# Reading an antibody interface with a DUF2267 domain-containing protein

An aspartate on a helix of the target, a DUF2267 domain-containing protein, marked the binding site, forming a salt bridge with an arginine of the starting antibody Fv. Every structure and binding outcome described here was computed rather than measured.

Target sequence: MQYDEFITSVGARGVPREEADTLTHATLRVLAERLTGGEAHDLRAQLPGELQADLIPPTPEAEPFGPAEFAQRVARQAKTEEADARQGMVAVLATTQDAVEPGEFDDVLAQLGREYAELIGSAR

Starting design: VH: QVQLVQSGAEVKKPGASVKVSCKAFGYNFTHHYIHWVRQAPGQGLEWVGWIDPDNGKTNYAQKFQGRVTMTRDTSISTAYMELSRLRSDDTAVYYCARSVSNPNDNIVLNYWGQGTMVTVSS VL: DIQMTQSPSSVSASVGDRVTIACRASQSTDGIFNWYQQRPGKAPQLLIYADSILKSGVPSRFSGSGSGTDFTLTINSLQPEDFATYYCQQHYGGRATFGGGTKLEIK

Co-folded model of the target and the binder:
Amino acid sequence: MQYDEFITSVGARGVPREEADTLTHATLRVLAERLTGGEAHDLRAQLPGELQADLIPPTPEAEPFGPAEFAQRVARQAKTEEADARQGMVAVLATTQDAVEPGEFDDVLAQLGREYAELIGSAR
Amino acid sequence: QVQLVQSGAEVKKPGASVKVSCKAFGYNFTHHYIHWVRQAPGQGLEWVGWIDPDNGKTNYAQKFQGRVTMTRDTSISTAYMELSRLRSDDTAVYYCARSVSNPNDNIVLNYWGQGTMVTVSS
Amino acid sequence: DIQMTQSPSSVSASVGDRVTIACRASQSTDGIFNWYQQRPGKAPQLLIYADSILKSGVPSRFSGSGSGTDFTLTINSLQPEDFATYYCQQHYGGRATFGGGTKLEIK
């Protein structure tokens, strides 16, 4: 999936086009904090080049926060309201699932857990 | 495509040691843990332990503590399990399996090797 | 260590049947309960992870449910390829524990 297609797909999930780039970058940076360094690296290799810098983990260890904290971190990074950040988060994660090999996203979901999978499934 | 390929079947006498290999393909070997699981003929699955290929740290089931050693060679993407002082009840198929990382929170064995039959007989 | 009680130990069923397999853990393991399928002579394969998430490529006739200590695997409209042994698995303290297995046989 190319960058423009990725951003268009995020927008198609209800994210305003003018916010889609910002929320995509913010969500992927927060995802890099939530995943282990190895998984962030593996996921990064399958995304458009313009997004790969976002999935550079700040530490080797994952921080195991839930969806509410995830959305709060996205809101702070994107400088948006938490509700908009949550919508962006769900749209970006669902688009990421479409963009990568299914087995790679199973690895991501195994780390994230059921609460995230339920959110992503509702956005599809 | 993720694949784990194990070494061939072994026949051993009681008191000997066996070393089974597990070569990983299709992913970055050091990014995910390798687990070993065995299955005696007609029996269920028994977890033996894991190795973190990045740093060589291990965790063994209590039953195998002192008899099992797990190692790896990152230059050839290969994990090893050595079981010493073999007994007839160590006869089993030994599987390697890859988990997603961080086994303290989650152990999901998403890819399995084909298995290595180890037969211990006098 | 956590004990896993899987029932039944075997079940005989026909193609098209609905089958339910139960697993009980001695302690709660929220969000780390998995199911594996093992066909005769083959390695186990991941079927369901995190209680209810189907691994990619697994048919939708499979479903997982439950919470706390009680979990189930359901197969709707059983197919010939589903005759296998099924294992539940949990994680506690950095260690994996498997249930005893349920052998699903054609009647």

Binder residues carry H: or L: for the heavy or light chain, and target residues have no prefix. Numbering runs sequentially along each chain.

## Around Asp106 and Asp107

The first mutant, H:S101H/L:Y49K, ranked far worse than the start. H:Ser101 in CDR-H3 had rested against Thr36, while the framework residue L:Tyr49 had hydrogen-bonded to Asp106 and lain across Asp106, Leu109 and Ala110. The mutant could not be placed reliably on the target. Lysine might complement Asp106 in charge, but it lacks tyrosine's broad ring. With both edits made together, neither could be blamed alone.

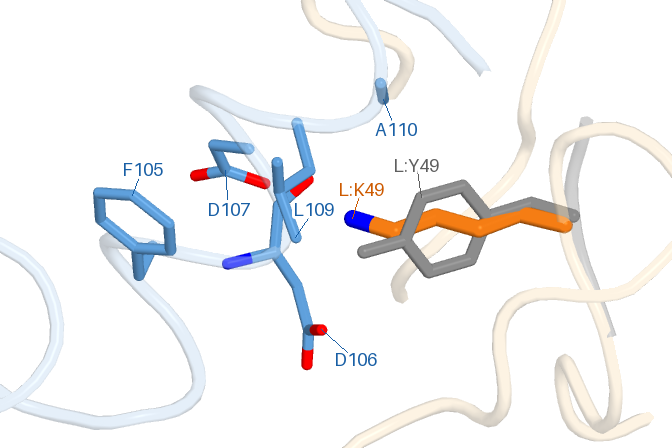
L:Y49K is overlaid on the earlier design's pose near Asp106, Leu109 and Ala110, with the old side chain gray, the new one orange and target residues blue. Here and below, any dashes link polar atoms that lie close in one sampled model; the text follows the consensus of the predictions, so the two can differ.

L:L54D, also made from the start, was predicted to impair binding. L:Leu54 in CDR-L2 had only grazed Asp106, yet its replacement left the binding geometry uncertain. Repulsion between the new carboxylate and this acidic patch was one possible cause.

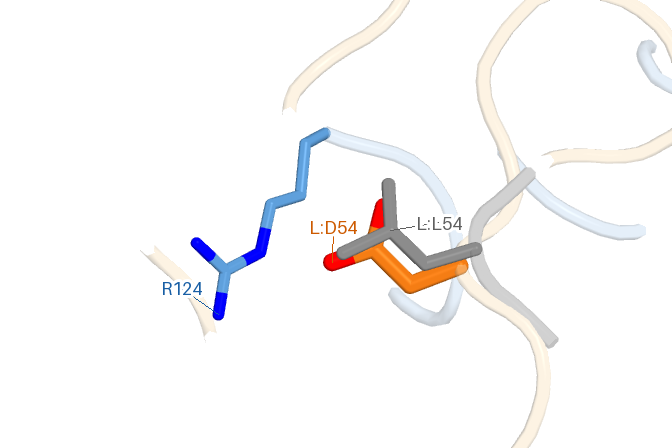
L:L54D is shown with the target's Arg124.

For L:Y49W, the predicted effect was strongly negative. No dependable pose emerged, so the new contacts were unknown. Tryptophan is aromatic too, but it is bulkier and has no hydroxyl, which suggested that tyrosine's particular fit and its bond to Asp106 mattered.

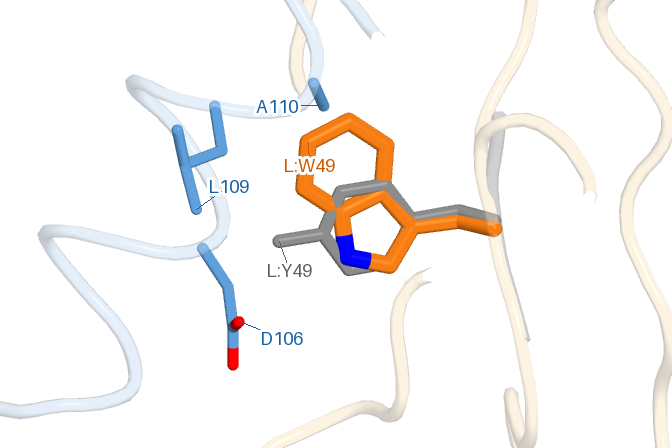
L:Y49W is overlaid on the earlier design's pose beside Asp106, Leu109 and Ala110.

H:R98Q was expected to hurt greatly. H:Arg98 in CDR-H3 had supplied the salt bridge to Asp107, and the mutant had no convincing placement. Glutamine can donate hydrogen bonds but carries no charge, so the lost ion pair was the likely explanation.

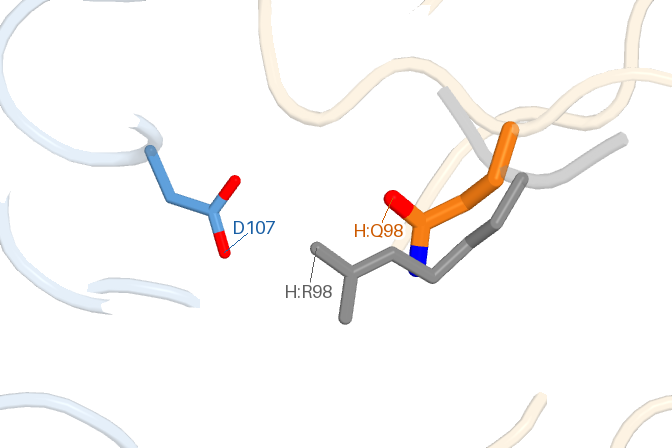
H:R98Q is shown beside Asp107.

## The heavy chain near Thr36, Gly38 and Asp42

With H:H31D/H:V108P, the modelled interface deteriorated sharply. H:His31 in CDR-H1 had hydrogen-bonded to Asp42 and the Gly38 backbone while touching Gly38 and His41, and H:Val108 in CDR-H3 had sat against Ala110. The new arrangement was too uncertain to read. Aspartate might have repelled Asp42, or proline might have distorted its loop. The start remained the best design so far.

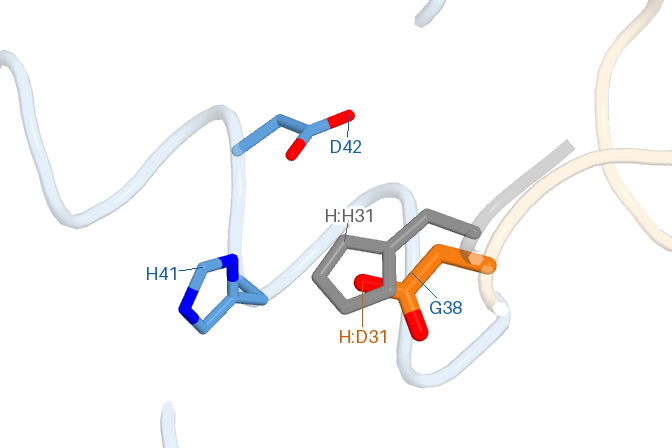
H:H31D is shown with Gly38, His41 and Asp42.

H:S101K ranked far better and became the best design so far. Serine's contact with Thr36 gave way to a hydrogen bond from the H:Lys101 backbone to Gln111, while H:His32 lost its bond to Asp42. Because the new bond used the backbone, it did not explain why lysine suited the position. A shift in the loop, or added positive charge near an acidic surface, may have contributed.

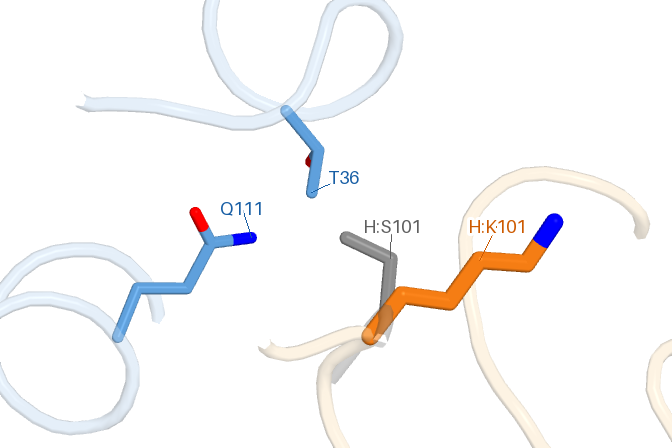
H:S101K is shown with Thr36 and Gln111.

## Across CDR-L3, CDR-H1 and CDR-H3

Added to the H:Lys101 design, L:H91S left the ranking about the same and was not kept. Neither histidine nor serine at this CDR-L3 position touched the target consistently, which probably explained the tolerance. L:Ala50 gained contact with Arg114 without evident benefit.

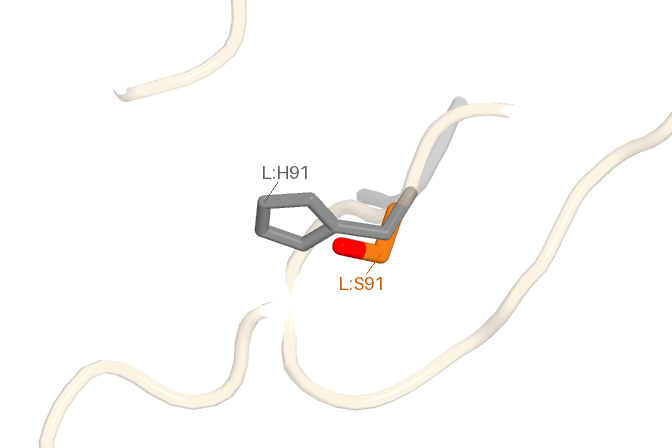
L:H91S is shown with no target residue close enough to draw.

The predicted effect of H:H31N/H:N106D was negative. H:Asn31 still touched Gly38 and bonded to Asp42, but it lacked histidine's bond to the Gly38 backbone and its contact with His41. In CDR-H3, H:Asn106 had no stable contact in the best design so far, and H:Asp106 merely brushed Ala110 and Gly113. L:Gly31 and L:Ile32 gained contacts with Arg114. The loss of the histidine ring, the added negative charge or both could have outweighed those gains.

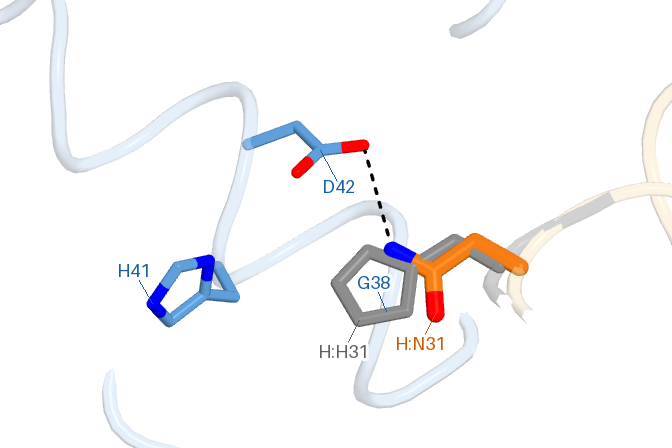
H:H31N is shown with Gly38, His41 and Asp42.

H:P103V made no appreciable difference to predicted binding and was set aside. Valine lay against the target loop at Ala62 and Pro64 just as proline had, suggesting that either small nonpolar side chain could serve in this part of CDR-H3. L:Gly31 and L:Ile32 again reached Arg114.

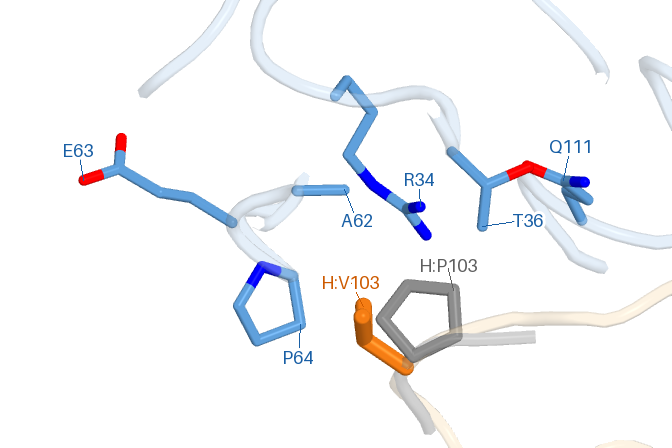
H:P103V is shown near Ala62, Glu63 and Pro64.

## The light chain from Pro102 to Ala117

L:Y49E/L:A50W ranked far worse than the best design so far. L:Glu49 retained only the Ala110 contact, giving up Asp106 and Leu109. In CDR-L2, L:Ala50 had skimmed Gly113 and Arg114, whereas tryptophan pressed against both and against Ala110, whose backbone it also hydrogen-bonded. L:Lys55 gained a salt bridge to Asp106, and L:Ser56 lost contact with Pro102. Replacing tyrosine with an acid near Asp106 may have cost more than the new contacts returned, although neither edit was tested alone.

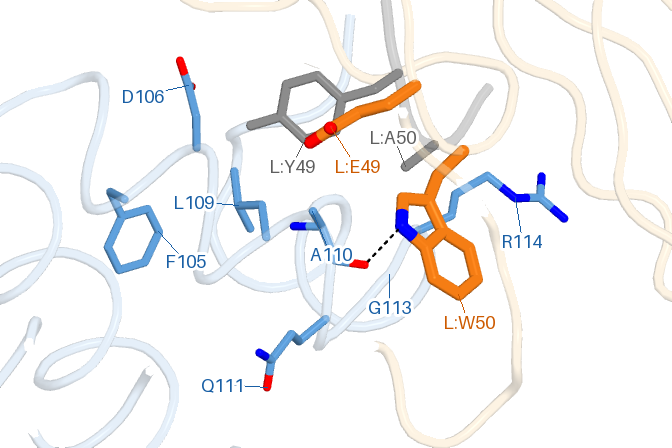
L:Y49E/L:A50W is shown with Asp106, Leu109, Ala110, Gly113 and Arg114.

L:Y49W, this time in the H:Lys101 design, was predicted to impair binding. Tryptophan covered Leu109, Ala110, Gly113 and Ala117 but made no bond to Asp106. Elsewhere, H:Pro103 parted from Ala62 and H:Val108 from Ala110. The larger ring seemed to trade a specific polar bond for a wider footprint that unsettled the heavy chain's fit.

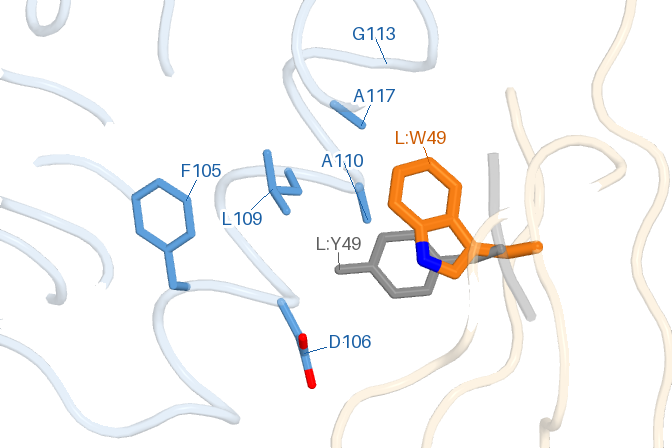
L:Y49W is shown with Asp106, Leu109, Ala110, Gly113 and Ala117.

The ranking held about level with L:S56Y, which was not carried forward. Tyrosine at this CDR-L2 position preserved the Pro102 contact and the bond from its own backbone to Asp106. Serine's side-chain bond to Asp106 disappeared, so it was apparently dispensable or compensated for.

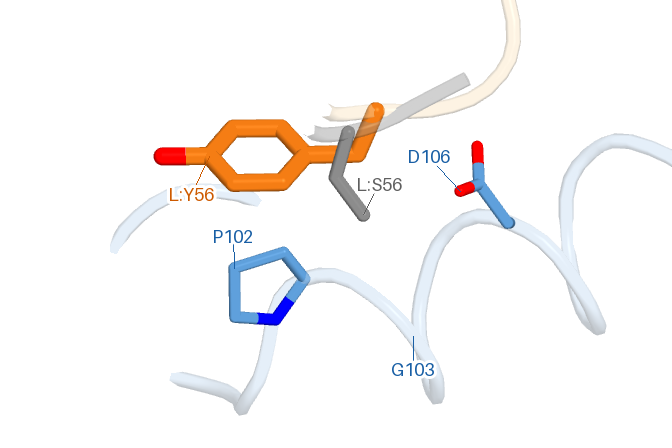
L:S56Y is shown with Pro102, Gly103 and Asp106.

L:I32E was expected to help, and it joined H:S101K in the best design so far. L:Ile32 in CDR-L1 had made no lasting contact, whereas glutamate settled against Gly113 and Arg114 and hydrogen-bonded to the Arg114 backbone. The backbones of L:Asp30 and L:Gly31 also bonded to Arg114, and L:Ala50 came against it. Charge attraction may have drawn the loop toward the arginine, though the glutamate itself showed no salt bridge.

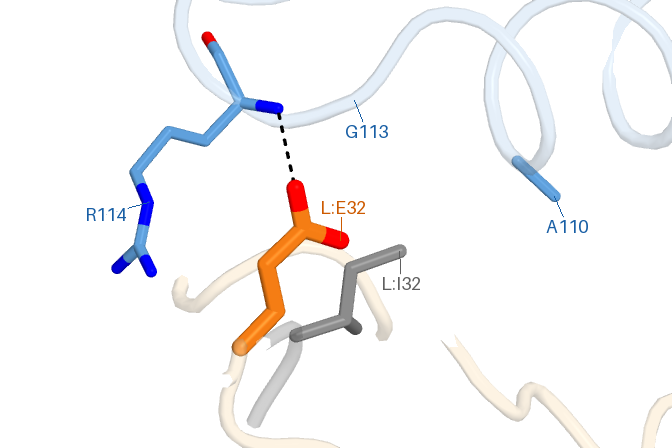
L:I32E is shown with Ala110, Gly113 and Arg114.

## Around Gln111 and Ala117

The modelled interface improved with H:N102S/L:I53V, and both edits were kept. H:Asn102 in CDR-H3 had bonded to the Ala110 backbone; the shorter serine bonded to the Gln111 backbone instead and stayed against that residue. In CDR-L2, L:Ile53 had rested on Ala117, while valine only grazed Leu109 and Ala117. H:Pro103 gained contact with Glu63, and H:Asn104 bonded to Arg34 and touched Pro64. CDR-H3 may have seated more fully, but the credit could not be assigned to either edit.

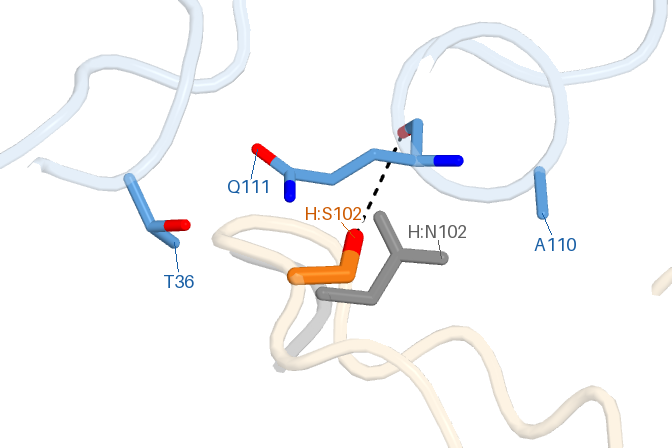
H:N102S is shown with Thr36, Ala110 and Gln111.

## The whole interface

The best design overall combined H:S101K/H:N102S/L:I32E/L:I53V. It ranked far better than the start, and its interface was predicted with confidence.

Final design: VH: QVQLVQSGAEVKKPGASVKVSCKAFGYNFTHHYIHWVRQAPGQGLEWVGWIDPDNGKTNYAQKFQGRVTMTRDTSISTAYMELSRLRSDDTAVYYCARSVKSPNDNIVLNYWGQGTMVTVSS VL: DIQMTQSPSSVSASVGDRVTIACRASQSTDGEFNWYQQRPGKAPQLLIYADSVLKSGVPSRFSGSGSGTDFTLTINSLQPEDFATYYCQQHYGGRATFGGGTKLEIK

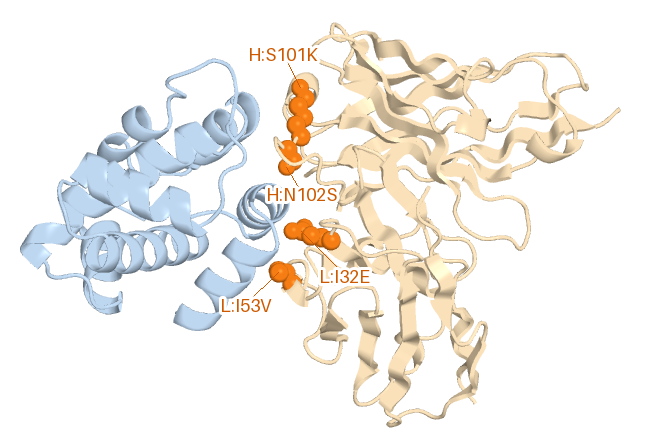
The whole final complex is shown with the target pale blue, the binder pale orange and side chains that differ from the start as orange spheres.

The predictions favored a binder anchored on the target's acidic helix, with positively charged H:Arg98 opposite Asp107 and L:Tyr49 offering a hydroxyl to Asp106 and a ring to Leu109 and Ala110. They also favored retaining H:His31 beside Gly38 and Asp42 and nonpolar H:Val108 on Ala110, though both were changed only in paired edits. The preferred CDR-H3 had H:Lys101 and small, polar H:Ser102 at Gln111, with a compact nonpolar residue such as H:Pro103 against the neighboring loop. Arg114 was best met by backbone hydrogen bonds and acidic side chains, including L:Glu32 and L:Asp51, its salt-bridge partner in the final model.

L:His91 and L:Ser56 each tolerated the replacement tried. The predictions argued against neutralizing H:Arg98, exchanging L:Tyr49 for a bulkier or charged residue, or placing acids near Asp42 and Asp106.